# A nanobody against a bacterial RNA-binding protein

The surface covered by this nanobody lay across a short helix of a bacterial RNA-binding protein, the glycine-containing loop that follows it, and the neighboring end of a strand. The target's N-terminus lay alongside. Much of this surface was small or nonpolar side chains, with an aspartate at the end of the helix.

Target sequence: MSTTTRNVTLSKQPVELYKILKFEGLCSSGGAAKAAVDGGLVKVNGVVETQKRKQINAGDTVTFANETLLLKLLE

Starting nanobody (VHH, 124 residues): QVQLQESGGGLVQAGGSLRLSCAASGRTVSKFLIGWFRQAPGKEREFVAAIFLPVGVTYDADSVKGRFAISRDNAKNTVYLQMNSLKPEDTAVYYCAAVRRPGGDFISENFDYWGQGTQVTVSS

All structures and binding effects described here were computed, and none was measured. Residues are numbered sequentially along each chain, without an antibody numbering scheme. Each candidate was made from the reference, meaning the best design up to that point, and compared with it. Substitutions always refer to the nanobody.

## CDR2, position 106 and the nonpolar surface

Y59L/R101K was predicted to be strongly unfavorable for binding. In the starting design, Y59 of CDR2 rested against the target's M1, while R101 of CDR3 formed a salt bridge with the target's D38 and a hydrogen bond to its backbone. The candidate could not be placed reliably on the target. Leucine lacks tyrosine's flat ring, and lysine keeps arginine's charge but not its spread of hydrogen-bond donors, so either change could have been responsible.

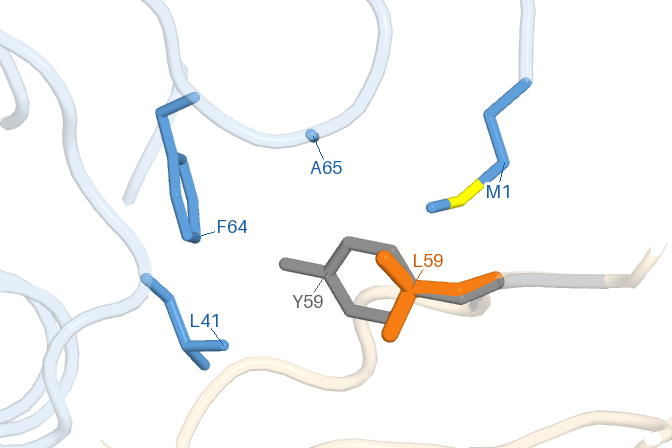
Y59L laid onto the earlier design's pose near target M1, L41, F64 and A65, with the old side chain gray, the new one orange and target residues blue. The close-ups each come from a single predicted structure, whose polar contacts are dashed; the discussion ignores those that don't recur across predictions.

The V57M candidate was modelled as a weaker binder than the reference. V57 of CDR2 had sat against the target's F64 and A65, where a strand turns into a loop, and with methionine no dependable binding mode emerged. Both side chains are nonpolar, which suggests that the compact shape of valine suited this spot better than a long, flexible chain.

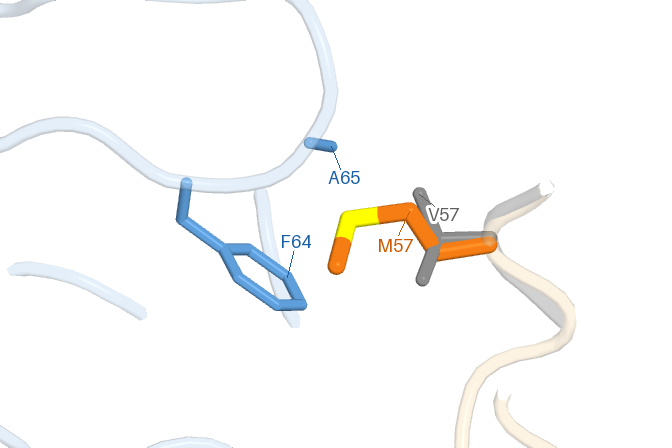
V57M laid onto the earlier design's pose, beside target F64 and A65.

F52P/F106I was a large predicted loss for binding. F52 of CDR2 had covered A35 and A36 on the target's helix together with L41 in its loop, and F106 of CDR3 had touched the target's M1 and L41. The candidate's position on the target was uncertain. Two aromatic rings had been removed at once, and proline may also have strained CDR2, so the loss could not be assigned to one site.

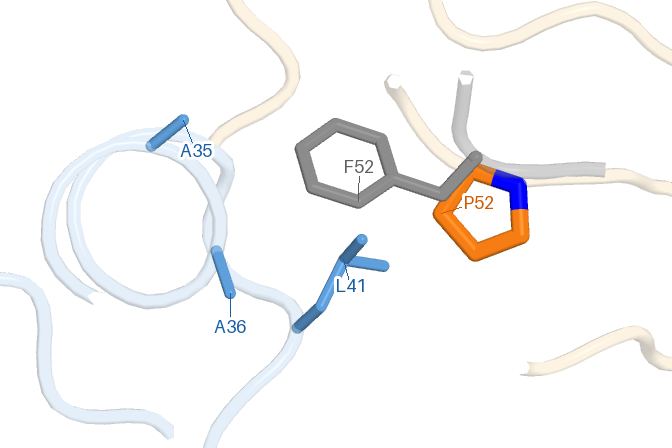
F52P laid onto the earlier design's pose, with target A35, A36 and L41.

F52V alone was also computed to be strongly unfavorable, and it gave no well-defined complex. Alanines leave a fairly flat, nonpolar face on a helix, which a broad side chain can cover. Valine was probably too short to span the target's A35, A36 and L41 as the phenyl ring had.

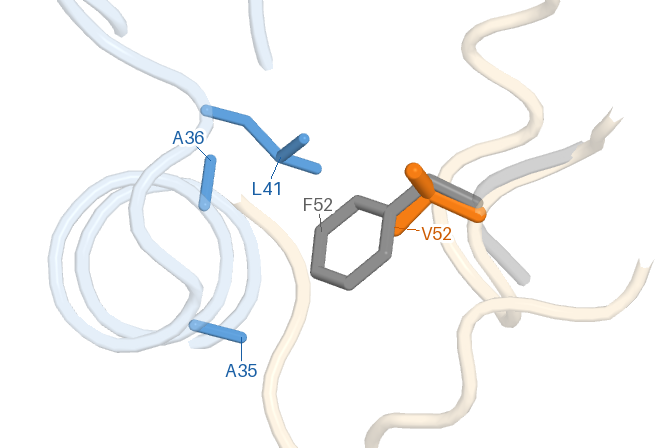
F52V laid onto the earlier design's pose, facing target A35, A36 and L41.

With F106L, the nanobody was expected to bind more weakly. The ring that had met the target's M1 and L41 was gone, and the new contacts could not be established. Leucine preserved the nonpolar character, so the decline pointed to a preference for the size or flatness of phenylalanine.

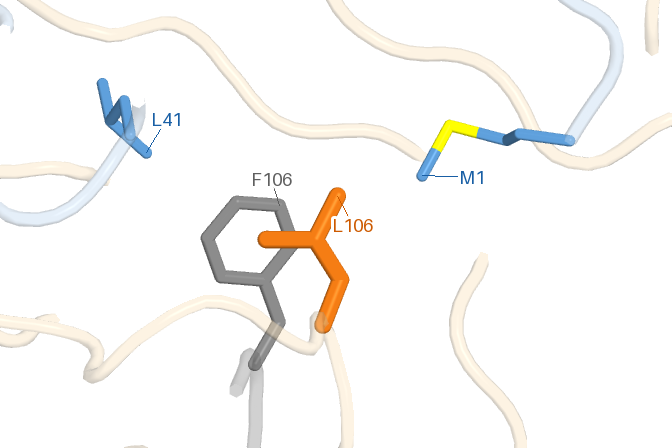
F106L near target M1 and L41.

F106Y was a large loss for predicted binding, again without a trustworthy placement. Tyrosine retained the ring and added only a hydroxyl. Beside the target's M1 and L41, that group may have lacked room or a hydrogen-bonding partner. Aromatic character alone did not appear to be enough.

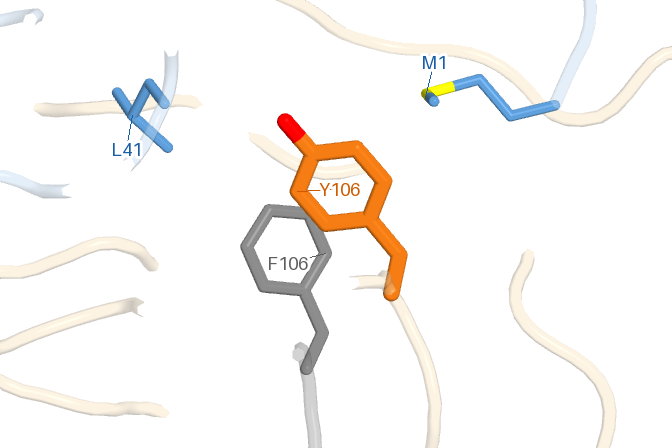
F106Y with target M1 and L41.

Y59H was predicted to be very unfavorable. The tyrosine's contact with the target's M1 gave way to an unresolved binding mode. Methionine often associates well with aromatic faces, and the smaller, more polar ring of histidine was plausibly a poorer partner. With the first seven candidates set aside, the starting design remained the reference.

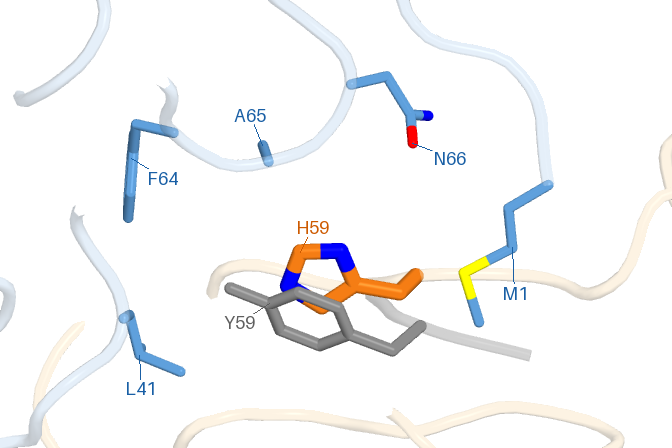
Y59H among target M1, L41, F64, A65 and N66.

## CDR3 along the target's glycine loop

The G104N candidate was modelled as the stronger binder and became the reference. G104 of CDR3 had made a backbone-to-backbone hydrogen bond with the target's G40. Asparagine kept it, added hydrogen bonds to the backbone of the target's G40 and L41, and lay against its K43. An exposed loop backbone offers good partners to a small amide, and these additions apparently outweighed the loss of a salt bridge between the nanobody's R100 and the target's D38.

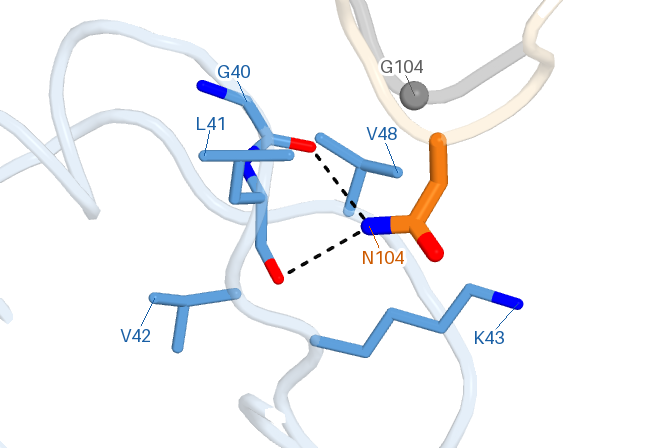
G104N beside target G40, L41, V42, K43 and V48.

P102L/N104G was a predicted gain for binding and was carried forward. P102 had rested on the target's G39 and L41. Leucine kept the L41 contact and made a backbone hydrogen bond with G39, while the nanobody's G103 lost its own bond to that residue. The restored G104 gave up the hydrogen bonds made by asparagine and only grazed the target's V48.

The rest of the interface adjusted. The nanobody's R100 recovered its salt bridge, its framework residue F47 reached target M1, and its F52 reached target G39. Its P54 and V55 lost contact with target A35 and F64, respectively. Because position 104 had reverted, this design differed from the start by P102L alone, which was therefore favorable in that background. A likely reason was that leucine has the backbone NH that proline lacks, along with a nonpolar side chain suited to the target's L41.

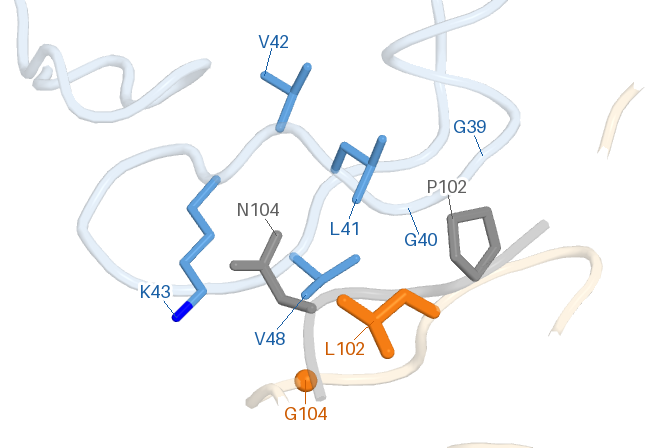
P102L/N104G along target G39, G40, L41, V42, K43 and V48.

## The charged contacts and their nonpolar neighbors

F106R was computed to be strongly unfavorable. In the current reference, F106 lay against the target's M1, and the arginine candidate had no reliable placement. A charged group probably suited this nonpolar site poorly. Together with the leucine and tyrosine results, this suggested a narrow preference for an unmodified phenyl ring.

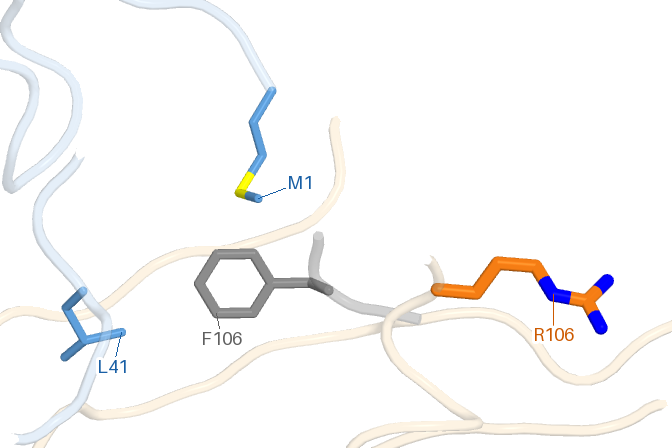
F106R laid onto the earlier design's pose, near target M1 and L41.

The R100F candidate was predicted to bind less well than the reference. R100 had paired with the target's D38, whereas phenylalanine merely brushed its G39. Two further salt bridges disappeared, from the nanobody's R101 to target D38 and from its D105 to target K43, as did the contact of its F52 with target G39. Contacts gained by P54 with target A35 and by R101 with target T50 did not compensate. Since G104N had improved despite losing the R100 bridge, the wider disruption of charge pairs was the more plausible cause here.

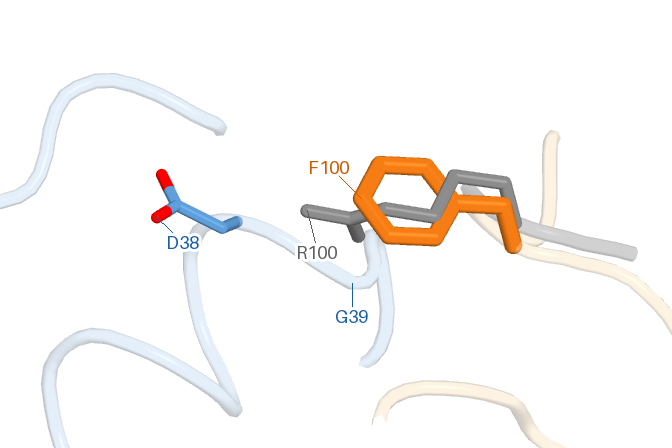
R100F next to target D38 and G39.

V55I was a gain for modelled binding and gave the next reference. In CDR2, valine and isoleucine both lay against A32 of the target's helix, and the only other change was that the nanobody's F52 lost contact with target A36. The extra carbon may have improved the fit against the helix, but the contacts themselves did not explain the gain.

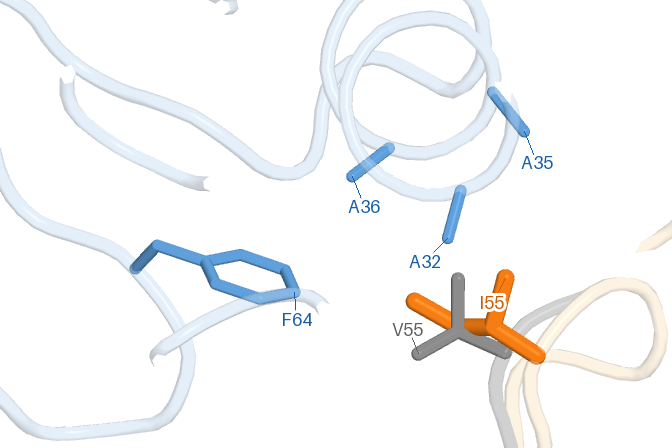
V55I beside target A32, A35, A36 and F64.

L102E was predicted to be highly unfavorable. Leucine had combined a backbone hydrogen bond to the target's G39 with a nonpolar contact to its L41, and with glutamate the binding mode became uncertain. Glutamate also has a backbone NH, so the side chain was the likely problem. It would have brought a negative charge against L41, in a region that already held the target's acidic D38.

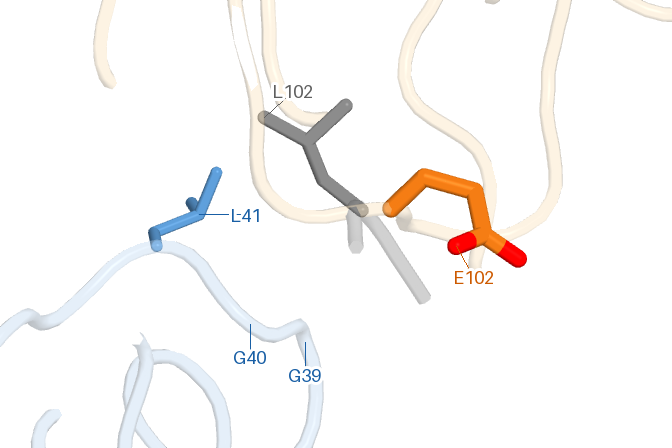
L102E with target G39, G40 and L41.

The Y59M/F106N candidate was modelled as a much weaker binder, with no dependable placement. Y59 had by now been touching both M1 and A65 of the target, and F106 had also met M1. The pair of substitutions removed two rings from around that methionine and made one site polar. Their effects could not be separated, although the result agreed with the earlier single substitutions at both positions.

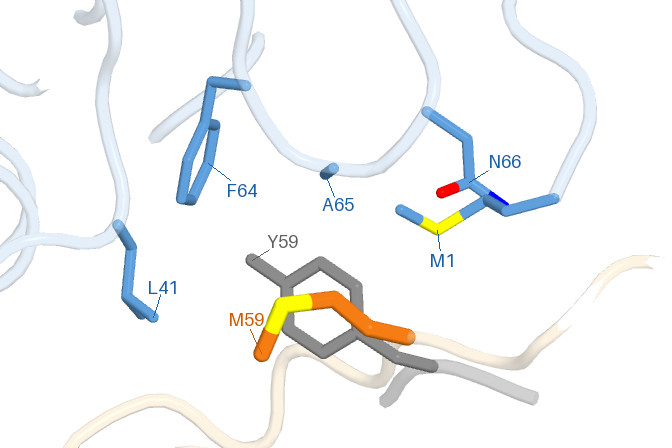
Y59M near target M1, L41, F64, A65 and N66.

## The periphery of CDR3

G103R/E109G was a predicted gain for binding and became the reference. Position 103 had only a glancing contact with the target's V48, as glycine or as arginine, and position 109 made no persistent contact before or after. The nanobody's F52 regained target A36. These contacts offered little explanation. The pair made CDR3 more positive and may have altered its conformation, but neither substitution could be credited separately.

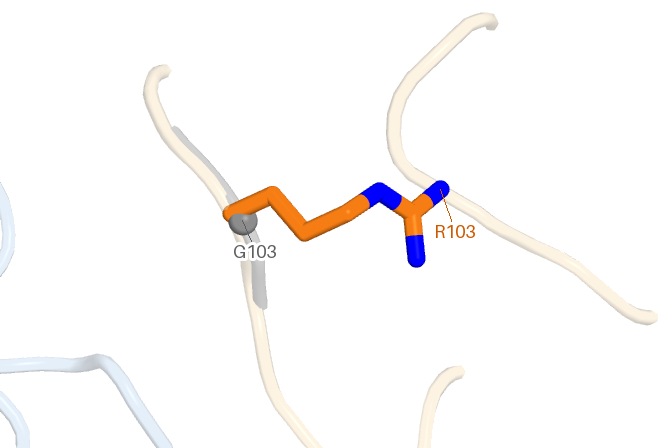
G103R, with no target residue close enough to be drawn.

R103K was computed to be strongly unfavorable and was not kept. Lysine lost even the faint contact with the target's V48. Elsewhere, the nanobody's L102 gained target G40 and its I107 gained target M1, while its R101 lost contact with target G39. Such modest shifts did not account for so large a decline. Because the charge was unchanged, positive charge alone seemed insufficient at position 103.

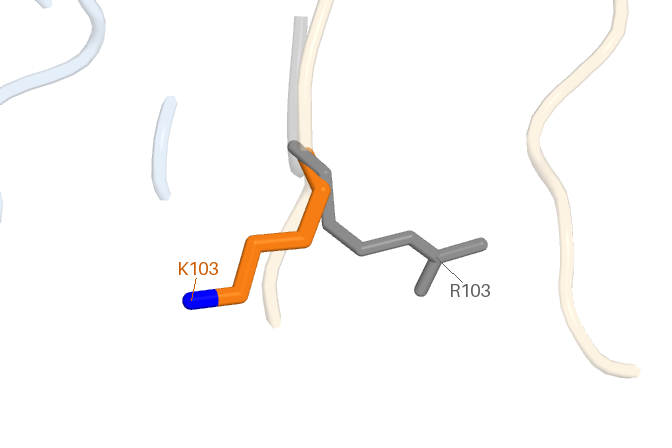
R103K, with no target residue near enough to appear.

## The interface as a whole

The best design was the one reached with G103R/E109G, and it carried V55I/P102L/G103R/E109G relative to the start. It was predicted to bind far better than the starting nanobody, and its interface was modelled with confidence.

Final nanobody: QVQLQESGGGLVQAGGSLRLSCAASGRTVSKFLIGWFRQAPGKEREFVAAIFLPIGVTYDADSVKGRFAISRDNAKNTVYLQMNSLKPEDTAVYYCAAVRRLRGDFISGNFDYWGQGTQVTVSS

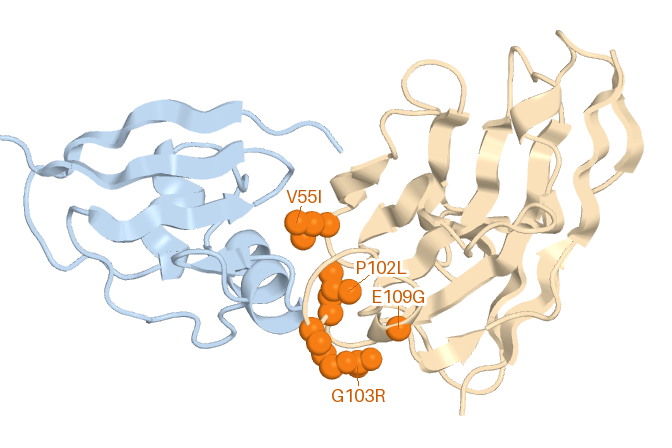
The final complex, with the target pale blue, the nanobody pale orange and the side chains that differ from the start as orange spheres.

In this complex, the target's M1 and L41 were the main nonpolar meeting points. M1 was surrounded by the nanobody's F47, Y59, D62 and F106, and L41 by its L33, F52, Y59 and L102. The predictions favored a broad phenylalanine at 52 over the target's helix, tyrosine at 59 and phenylalanine at 106. They also favored branched nonpolar side chains, with isoleucine at 55 against target A32, valine at 57, and leucine at 102, where a free backbone NH could reach target G39.

Beside this nonpolar patch, the favored design paired R100 and R101 with the target's D38, and D105 with its K43. Arginine was preferred to lysine at 103, in the company of glycine at 109, for reasons the contacts left open. The predictions argued against shrinking the rings at 52, 59 or 106, adding a hydroxyl or charge at 106, placing an acid at 102, using methionine at 57, or trading the arginine at 100 for an aromatic ring.